Q: The target is a fungal Ecp2 effector protein domain-containing protein: MHFTLLTLLTTALAISQQVSAAATLERRDDAKCYSGGGKWGNEDQKAEARTKARECCNEIGTVIVPTNTQLKRCVDYSNGKIQFRIKNGFGHDQTLNPVNCSVALNLFVYLCERGGYDDTSKGWRGRADPGEGCDP
The starting nanobody, numbered sequentially, is: QVQLVESGGGLVQAGGTLKLSCAASGSGIIILAMAWYRQAPGKQRELVASINNDGIIEYADSVKGRFTISKDNAENTLYLRMNSLKPEDTAVYYCKALILRGGNIRDYWGQGTQVTVSS

Predicted starting complex, target first:
């Protein structure tokens, strides 16, 4: 019978969603949404933006980021440009990898209509900002 | 300043082999990923193969099993070994590097090297 396989797949998805929600909740007070500026767009464009974040993080790969240092990357998508930024707020050098990079950036695609940022947490501080241009 | 210098292109008969090289240089840079792209006349530039610092490699379906990407991290040099070349592989081949410098991550491109495969 195939009920066990279906249950395992459902449990795996639920666990993944719970971990993402828990990480989001732990950073809620530090996460801020932009009140102005460009929007992500429709649901297809939001999905595209999430894909761009994962691709960006995969291209960066695994890298040690010095404390209080940021990495910025500008990408194109169908609704304009996205400014991504990851900053190390840990207080010591820390390893960025595709998983923790993606979580930090995609938080603001999921939670914020116009993107958002984190400048205060004691961990990875993401920023994802849709618009017509990027930082110079 | 950042420089990408490609070499190894040329004319080869179908079934032949070529090895492309791309040397990356620059002060204060960290190379995060490198890739080969190609552009045939009248076509858009397309990814051929990529490799990142974790050693994760991707190939276009059209070149899998024939082309091999590799990188010498000590020399910051990217290679593309192209076996079993076909006329359809005729294109300008471009080296691309994703480089972190001064907190900014940007793409850098080489000038391109011509590969021509005769039937």

A: Every structure and outcome here is a computed prediction, unconfirmed by experiment.

Q: If the binder mutations Ala33Gly, Met34Arg, Gly103Asp and Ile105Tyr are the only differences, does binding remain the same?

A: No, it is predicted to increase, so this becomes the template, the design to build on. The pose shifts. Tyr105 in CDR3 packs against target Thr69 and Leu71, where isoleucine met target Ile60, Leu71 and Arg73. The backbones of binder residues 103 and 105 now both hydrogen-bond to target Gln70, and only 105 keeps its bond to target Lys72. Binder residues 33 and 34 make little contact. Better strand pairing may help, but no mutation is isolated.

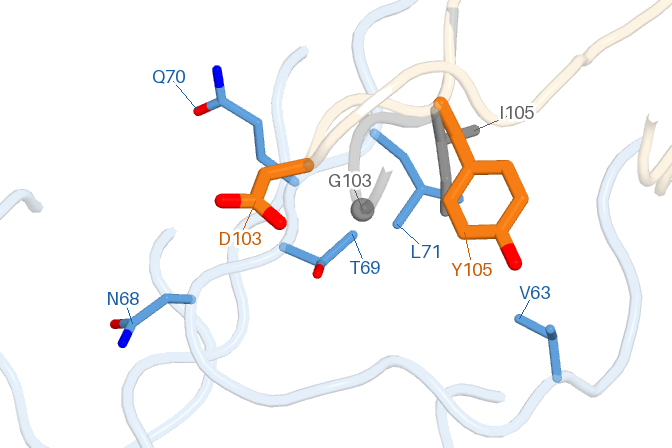
Ile105Tyr and Gly103Asp in the new pose near target Thr69 to Leu71, with old side chains gray, new ones orange and target residues blue. Only one of the repeated predictions is pictured each time, with dashes for its possible hydrogen bonds; the text goes by what most predictions agree on, which may be fewer bonds.

Q: What is the expected outcome of Glu58Asn, Asp103Gly, Asn104Asp and Tyr105Ile?

A: Probably much diminished binding, with no reliable pose. In the template, binder Asn104 hydrogen-bonds to target Gln70, so charging it while removing the neighbouring ring may unsettle the pairing.

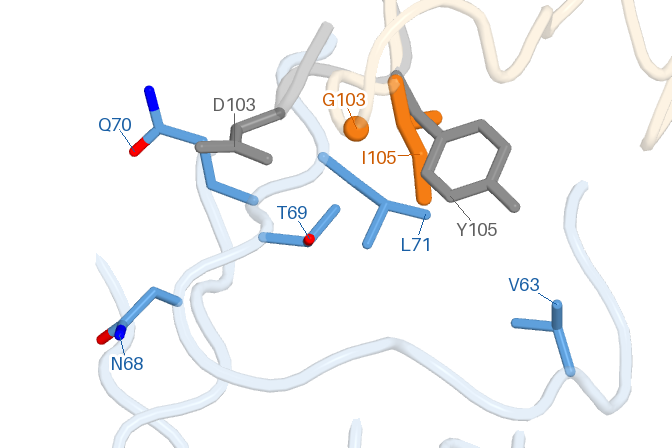
Tyr105Ile and Asp103Gly overlaid on the template pose near target Thr69 to Leu71.

Q: Do Asn52Phe, Asp54Tyr, Asp103Asn and Asp107Ile make the binder stick better?

A: No, predicted binding is far worse, and the placement is uncertain. In the template, Asn52 and Asp54 of CDR2 hydrogen-bond to target Asn58 and Thr62 respectively, and binder Asp107 forms a salt bridge with target Arg73. Greasier side chains probably serve these polar partners poorly.

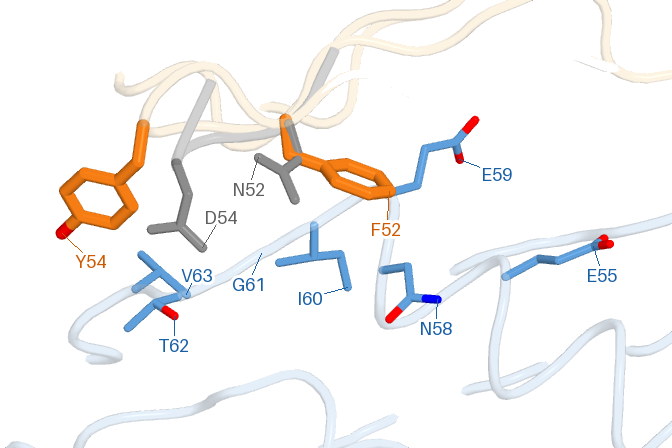
Asp54Tyr and Asn52Phe overlaid on the template pose near target Asn58 to Thr62.

Q: What verdict do you give Tyr105His with Asp107Ile?

A: Unfavourable; predicted binding drops sharply, and no dependable pose emerges. Histidine offers target Leu71 a smaller, more polar ring, and isoleucine cannot balance the charge of target Arg73. Either could be responsible.

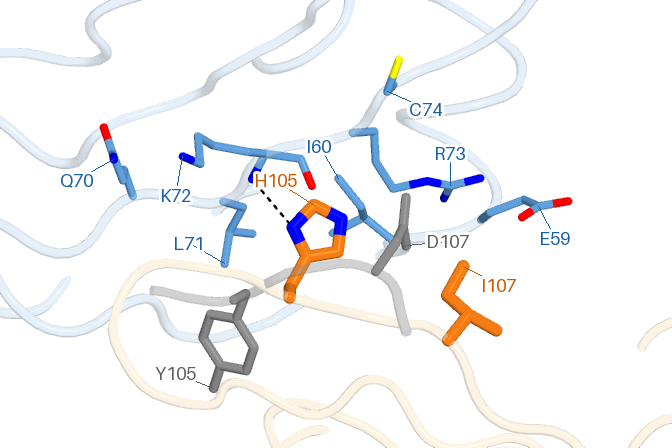
Tyr105His and Asp107Ile near target Gln70 to Arg73.

Q: Are Asn52Trp, Leu98Asp, Asp103Trp and Asp107Lys harmful or helpful to the complex?

A: Very harmful, in the prediction, with no convincing pose. The template's Leu98 rests against target Ile60 and Arg73, and aspartate would give up that nonpolar packing. Lysine would also face target Arg73 with a like charge.

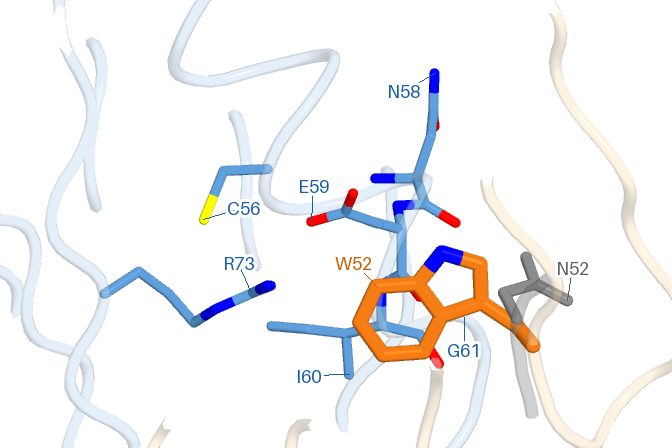
Asn52Trp overlaid on the template pose near target Asn58 to Gly61.

Q: Is the variant with Leu98Tyr and Asp103Asn going to bind worse?

A: No, about equally by prediction, so the template stays. Binder Tyr98 keeps leucine's partners, adds target Leu71 and hydrogen-bonds to the backbone of target Lys72. Binder Asn103 retains the backbone bond to target Gln70, while binder Gln44 loses its bond to target Tyr77. Extra contacts need not bring a gain.

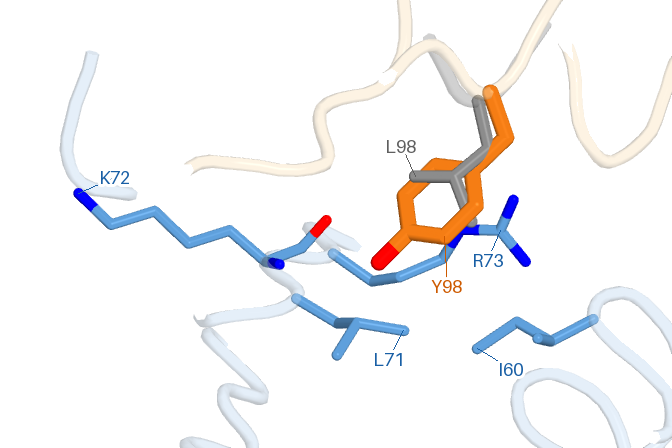
Leu98Tyr near target Ile60, Leu71, Lys72 and Arg73.

Q: With only Asn52Pro, Asn53Asp, Asp103Ala and Tyr105Glu changed, does binding remain the same?

A: No, it is expected to fall steeply, and the pose is unresolved. Proline may distort CDR2, where the template's Asn53 bonds to the backbone of target Ile60 and Thr62. Glutamate also seems a poor neighbour for target Leu71.

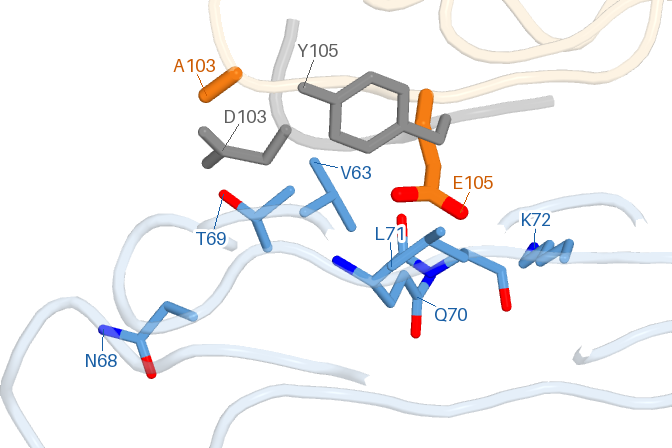
Tyr105Glu and Asp103Ala overlaid on the template pose near target Thr69 to Lys72.

Q: What is the expected outcome of Leu32Tyr, Ser50Ala, Asp54Tyr and Tyr105Trp?

A: Probably greatly diminished binding, without a trustworthy pose. The template's Leu32 touches target Val63, and its Ser50 touches target Glu59. Three enlarged side chains may crowd the interface, and binder Asp54's bonds to target Thr62 are probably sacrificed.

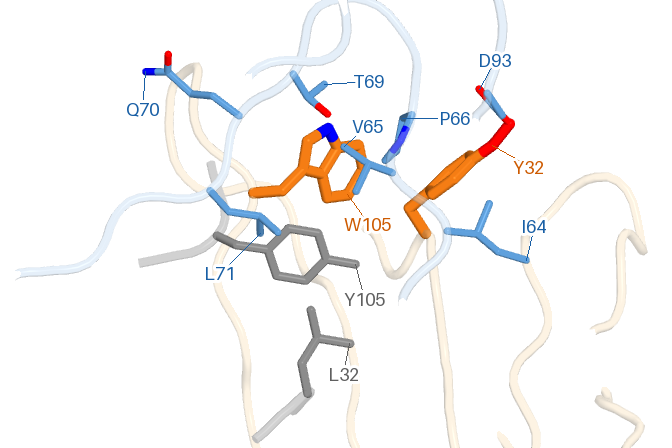
Tyr105Trp and Leu32Tyr near target Ile64, Val65, Thr69 and Leu71.

Q: Does Ile30Phe alone make the binder stick better?

A: No, it makes predicted binding far worse, leaving the placement doubtful. Binder Ile30 in CDR1 has no lasting contact with the target, so contacts do not explain this.

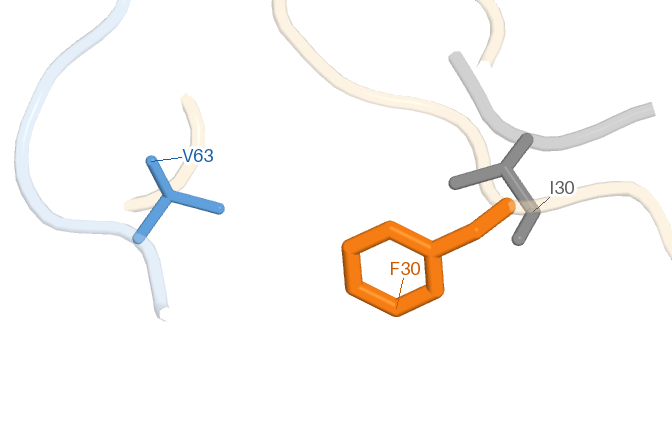
Ile30Phe with target Val63.

Q: What is your verdict on Leu98Ala with Asp107Val?

A: Unfavourable; computed binding goes far down, with no settled pose. Both original side chains meet target Arg73, so losing packing and charge pairing together is a plausible cause.

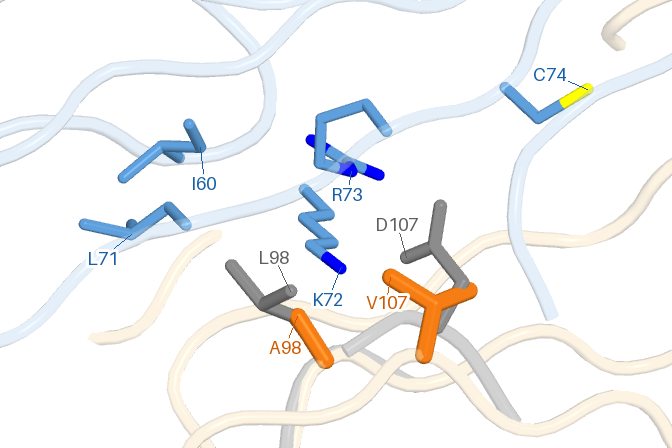
Asp107Val and Leu98Ala overlaid on the template pose near target Ile60 and Arg73.

Q: Is Asp103Gly alone harmful or helpful?

A: Neither; it is predicted to be roughly neutral, and the template keeps Asp103. Glycine only grazes target Asn68 to Gln70. The backbone bond to target Gln70 goes, as does binder Gln44's bond to target Tyr77, so both appear dispensable.

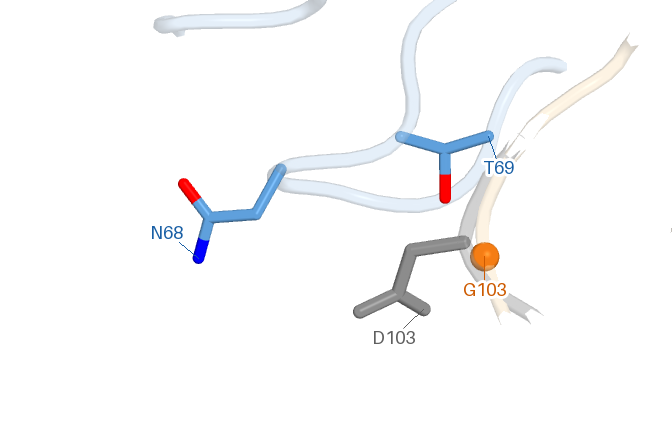
Asp103Gly near target Asn68 and Thr69.

Q: Is the variant with Ile30Phe and Glu58Asn going to bind worse?

A: No, it is predicted to bind better, and becomes the template. Neither position steadily touches the target before or after, and binder Tyr37 and Gln44 lose hydrogen bonds to target Glu59 and Tyr77. Contacts leave the gain unexplained. Adding Glu58Asn reverses the outcome of Ile30Phe, but its effect alone is unknown.

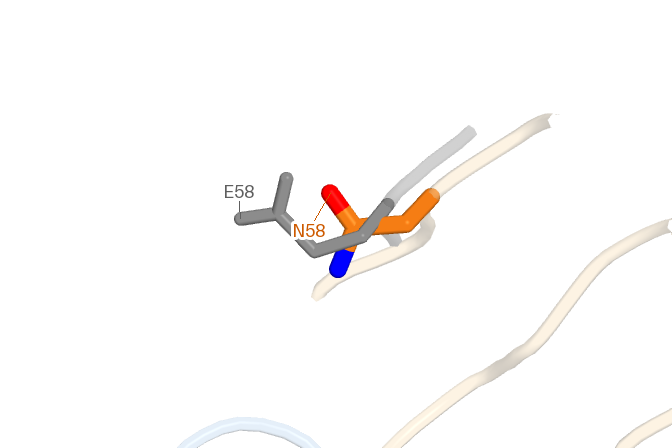
Glu58Asn, with no target residue close enough to draw.

Q: If Leu32His is the only difference, does binding remain the same?

A: No, modelled binding decreases greatly. Histidine still lies against target Val63, but a polar ring probably suits that nonpolar side chain less than leucine does. Elsewhere, binder Asn104 loses packing with target Gln70, while binder Leu98 reaches target Leu71.

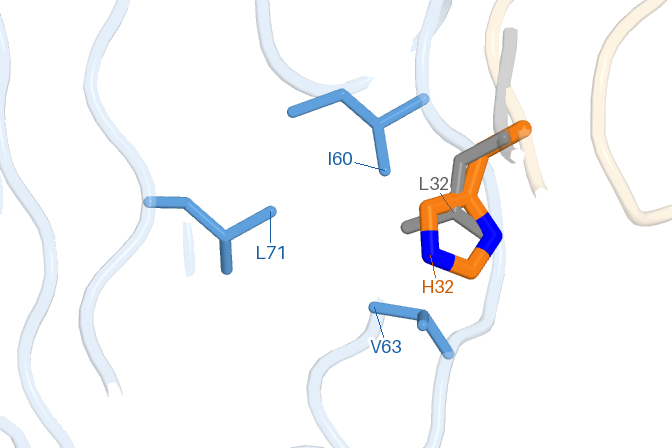
Leu32His near target Ile60, Val63 and Leu71.

Q: What is the expected outcome of Ile57Thr?

A: Probably improved binding, and the mutation joins the template. Neither side chain makes a persistent target contact, though binder Ser50 now packs against target Glu59. The smaller, polar threonine may help indirectly by adjusting CDR2.

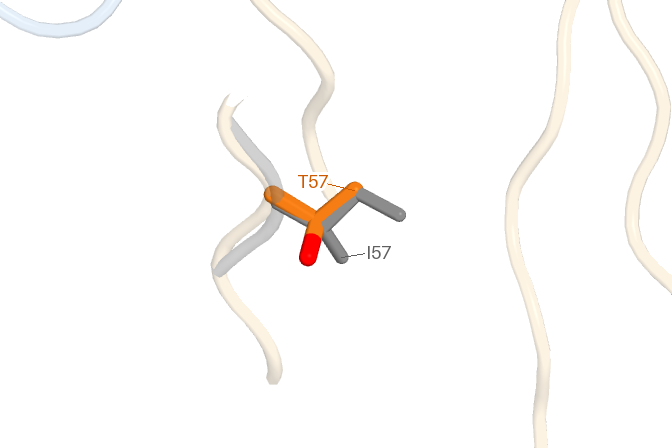
Ile57Thr, with no target residue near enough to show.

Q: Does Asp107Glu make the binder stick better?

A: No, it makes predicted binding worse. Glutamate keeps the salt bridge to target Arg73 and adds packing against it. Charge alone seems insufficient, and aspartate's shorter reach may fit better.

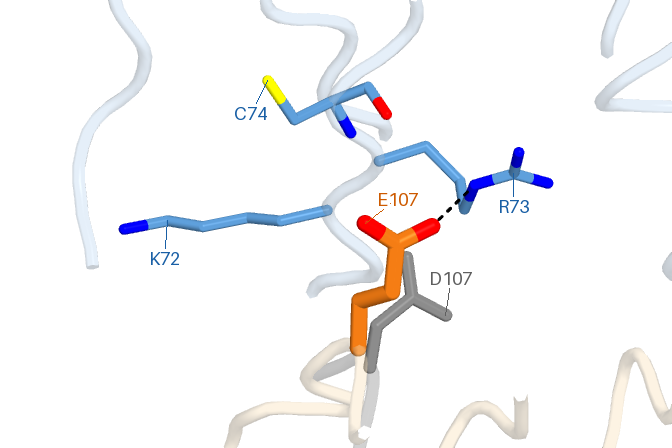
Asp107Glu near target Lys72, Arg73 and Cys74.

Q: What verdict do you give Gly33Ser with Tyr105Ser?

A: Unfavourable; predicted binding falls a long way. Binder Ser33 gains a hydrogen bond to the backbone of target Glu59, but binder Ser50 loses contact with that residue, and binder Asn53 loses its bond to target Thr62. Binder Ser105 still bonds to target Gln70 and Lys72, yet lacks the ring's packing against target Thr69 and Leu71. Lost packing or a disturbed CDR2 could explain the drop.

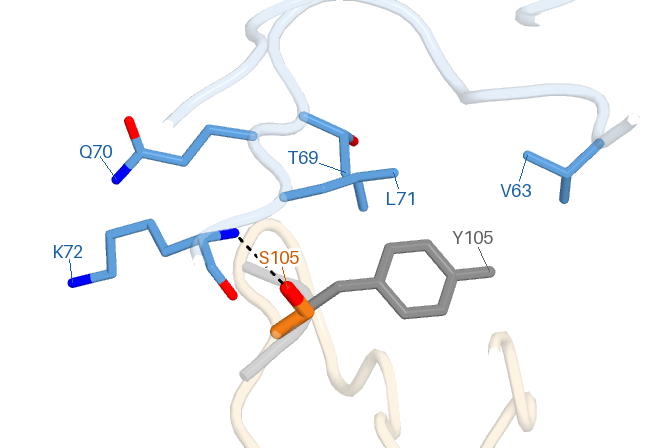
Tyr105Ser near target Thr69 to Lys72.

Q: Are Thr57Ile, Asp103Gly, Asn104Asp and Tyr105Ile harmful or helpful?

A: Strongly harmful, as modelled, with no credible pose. This trial undoes the helpful threonine and again alters the CDR3 stretch that lies along target Thr69 to Lys72. Those three CDR3 mutations now accompany a large loss in two templates, which casts suspicion on them as a group.

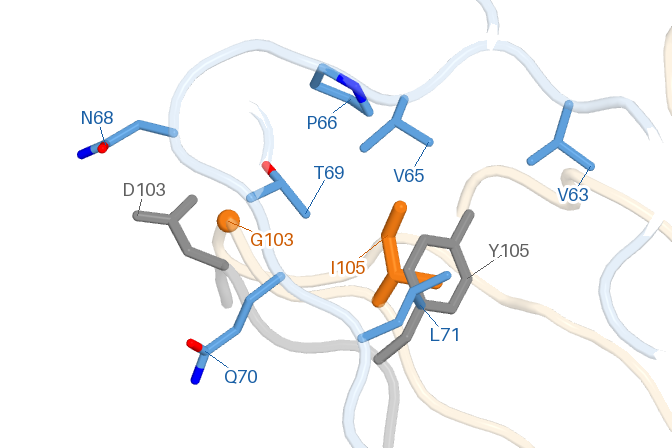
Tyr105Ile and Asp103Gly near target Asn68 to Leu71.

Q: Which design comes out best?

A: The template carrying Ile30Phe, Ala33Gly, Met34Arg, Ile57Thr, Glu58Asn, Gly103Asp and Ile105Tyr. It is predicted to bind far better than the start, with a confidently modelled interface. Its sequence is: QVQLVESGGGLVQAGGTLKLSCAASGSGIFILGRAWYRQAPGKQRELVASINNDGITNYADSVKGRFTISKDNAENTLYLRMNSLKPEDTAVYYCKALILRGDNYRDYWGQGTQVTVSS

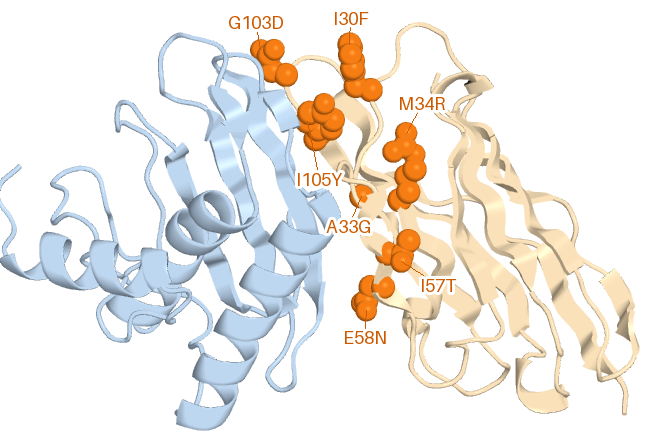
The final complex, with the target pale blue, the binder pale orange and side chains that differ from the start as orange spheres.

Q: What does this target want from a binder?

A: The predictions favour a CDR3 backbone paired with target Gln70 and Lys72, with binder Tyr105 covering target Thr69 and Leu71 and binder Asn104 bonding to target Gln70. They favour a short acid, binder Asp107, opposite target Arg73, and nonpolar binder Leu32 against target Val63. Binder position 98 appears to accept leucine or tyrosine, and 103 tolerates glycine. In CDR2, the small polar Asn52, Asn53 and Asp54 bond to the target backbone between Asn58 and Thr62.

They disfavour histidine at binder 32, glutamate at 107, and Phe30 without Glu58Asn. Bulky residues at binder 52 or 54, a shortened 98 and replacements for Tyr105 also look best avoided, though that evidence comes only from combined mutations. Positions without direct contact deserve attention too, as the predicted gain from binder Thr57 shows.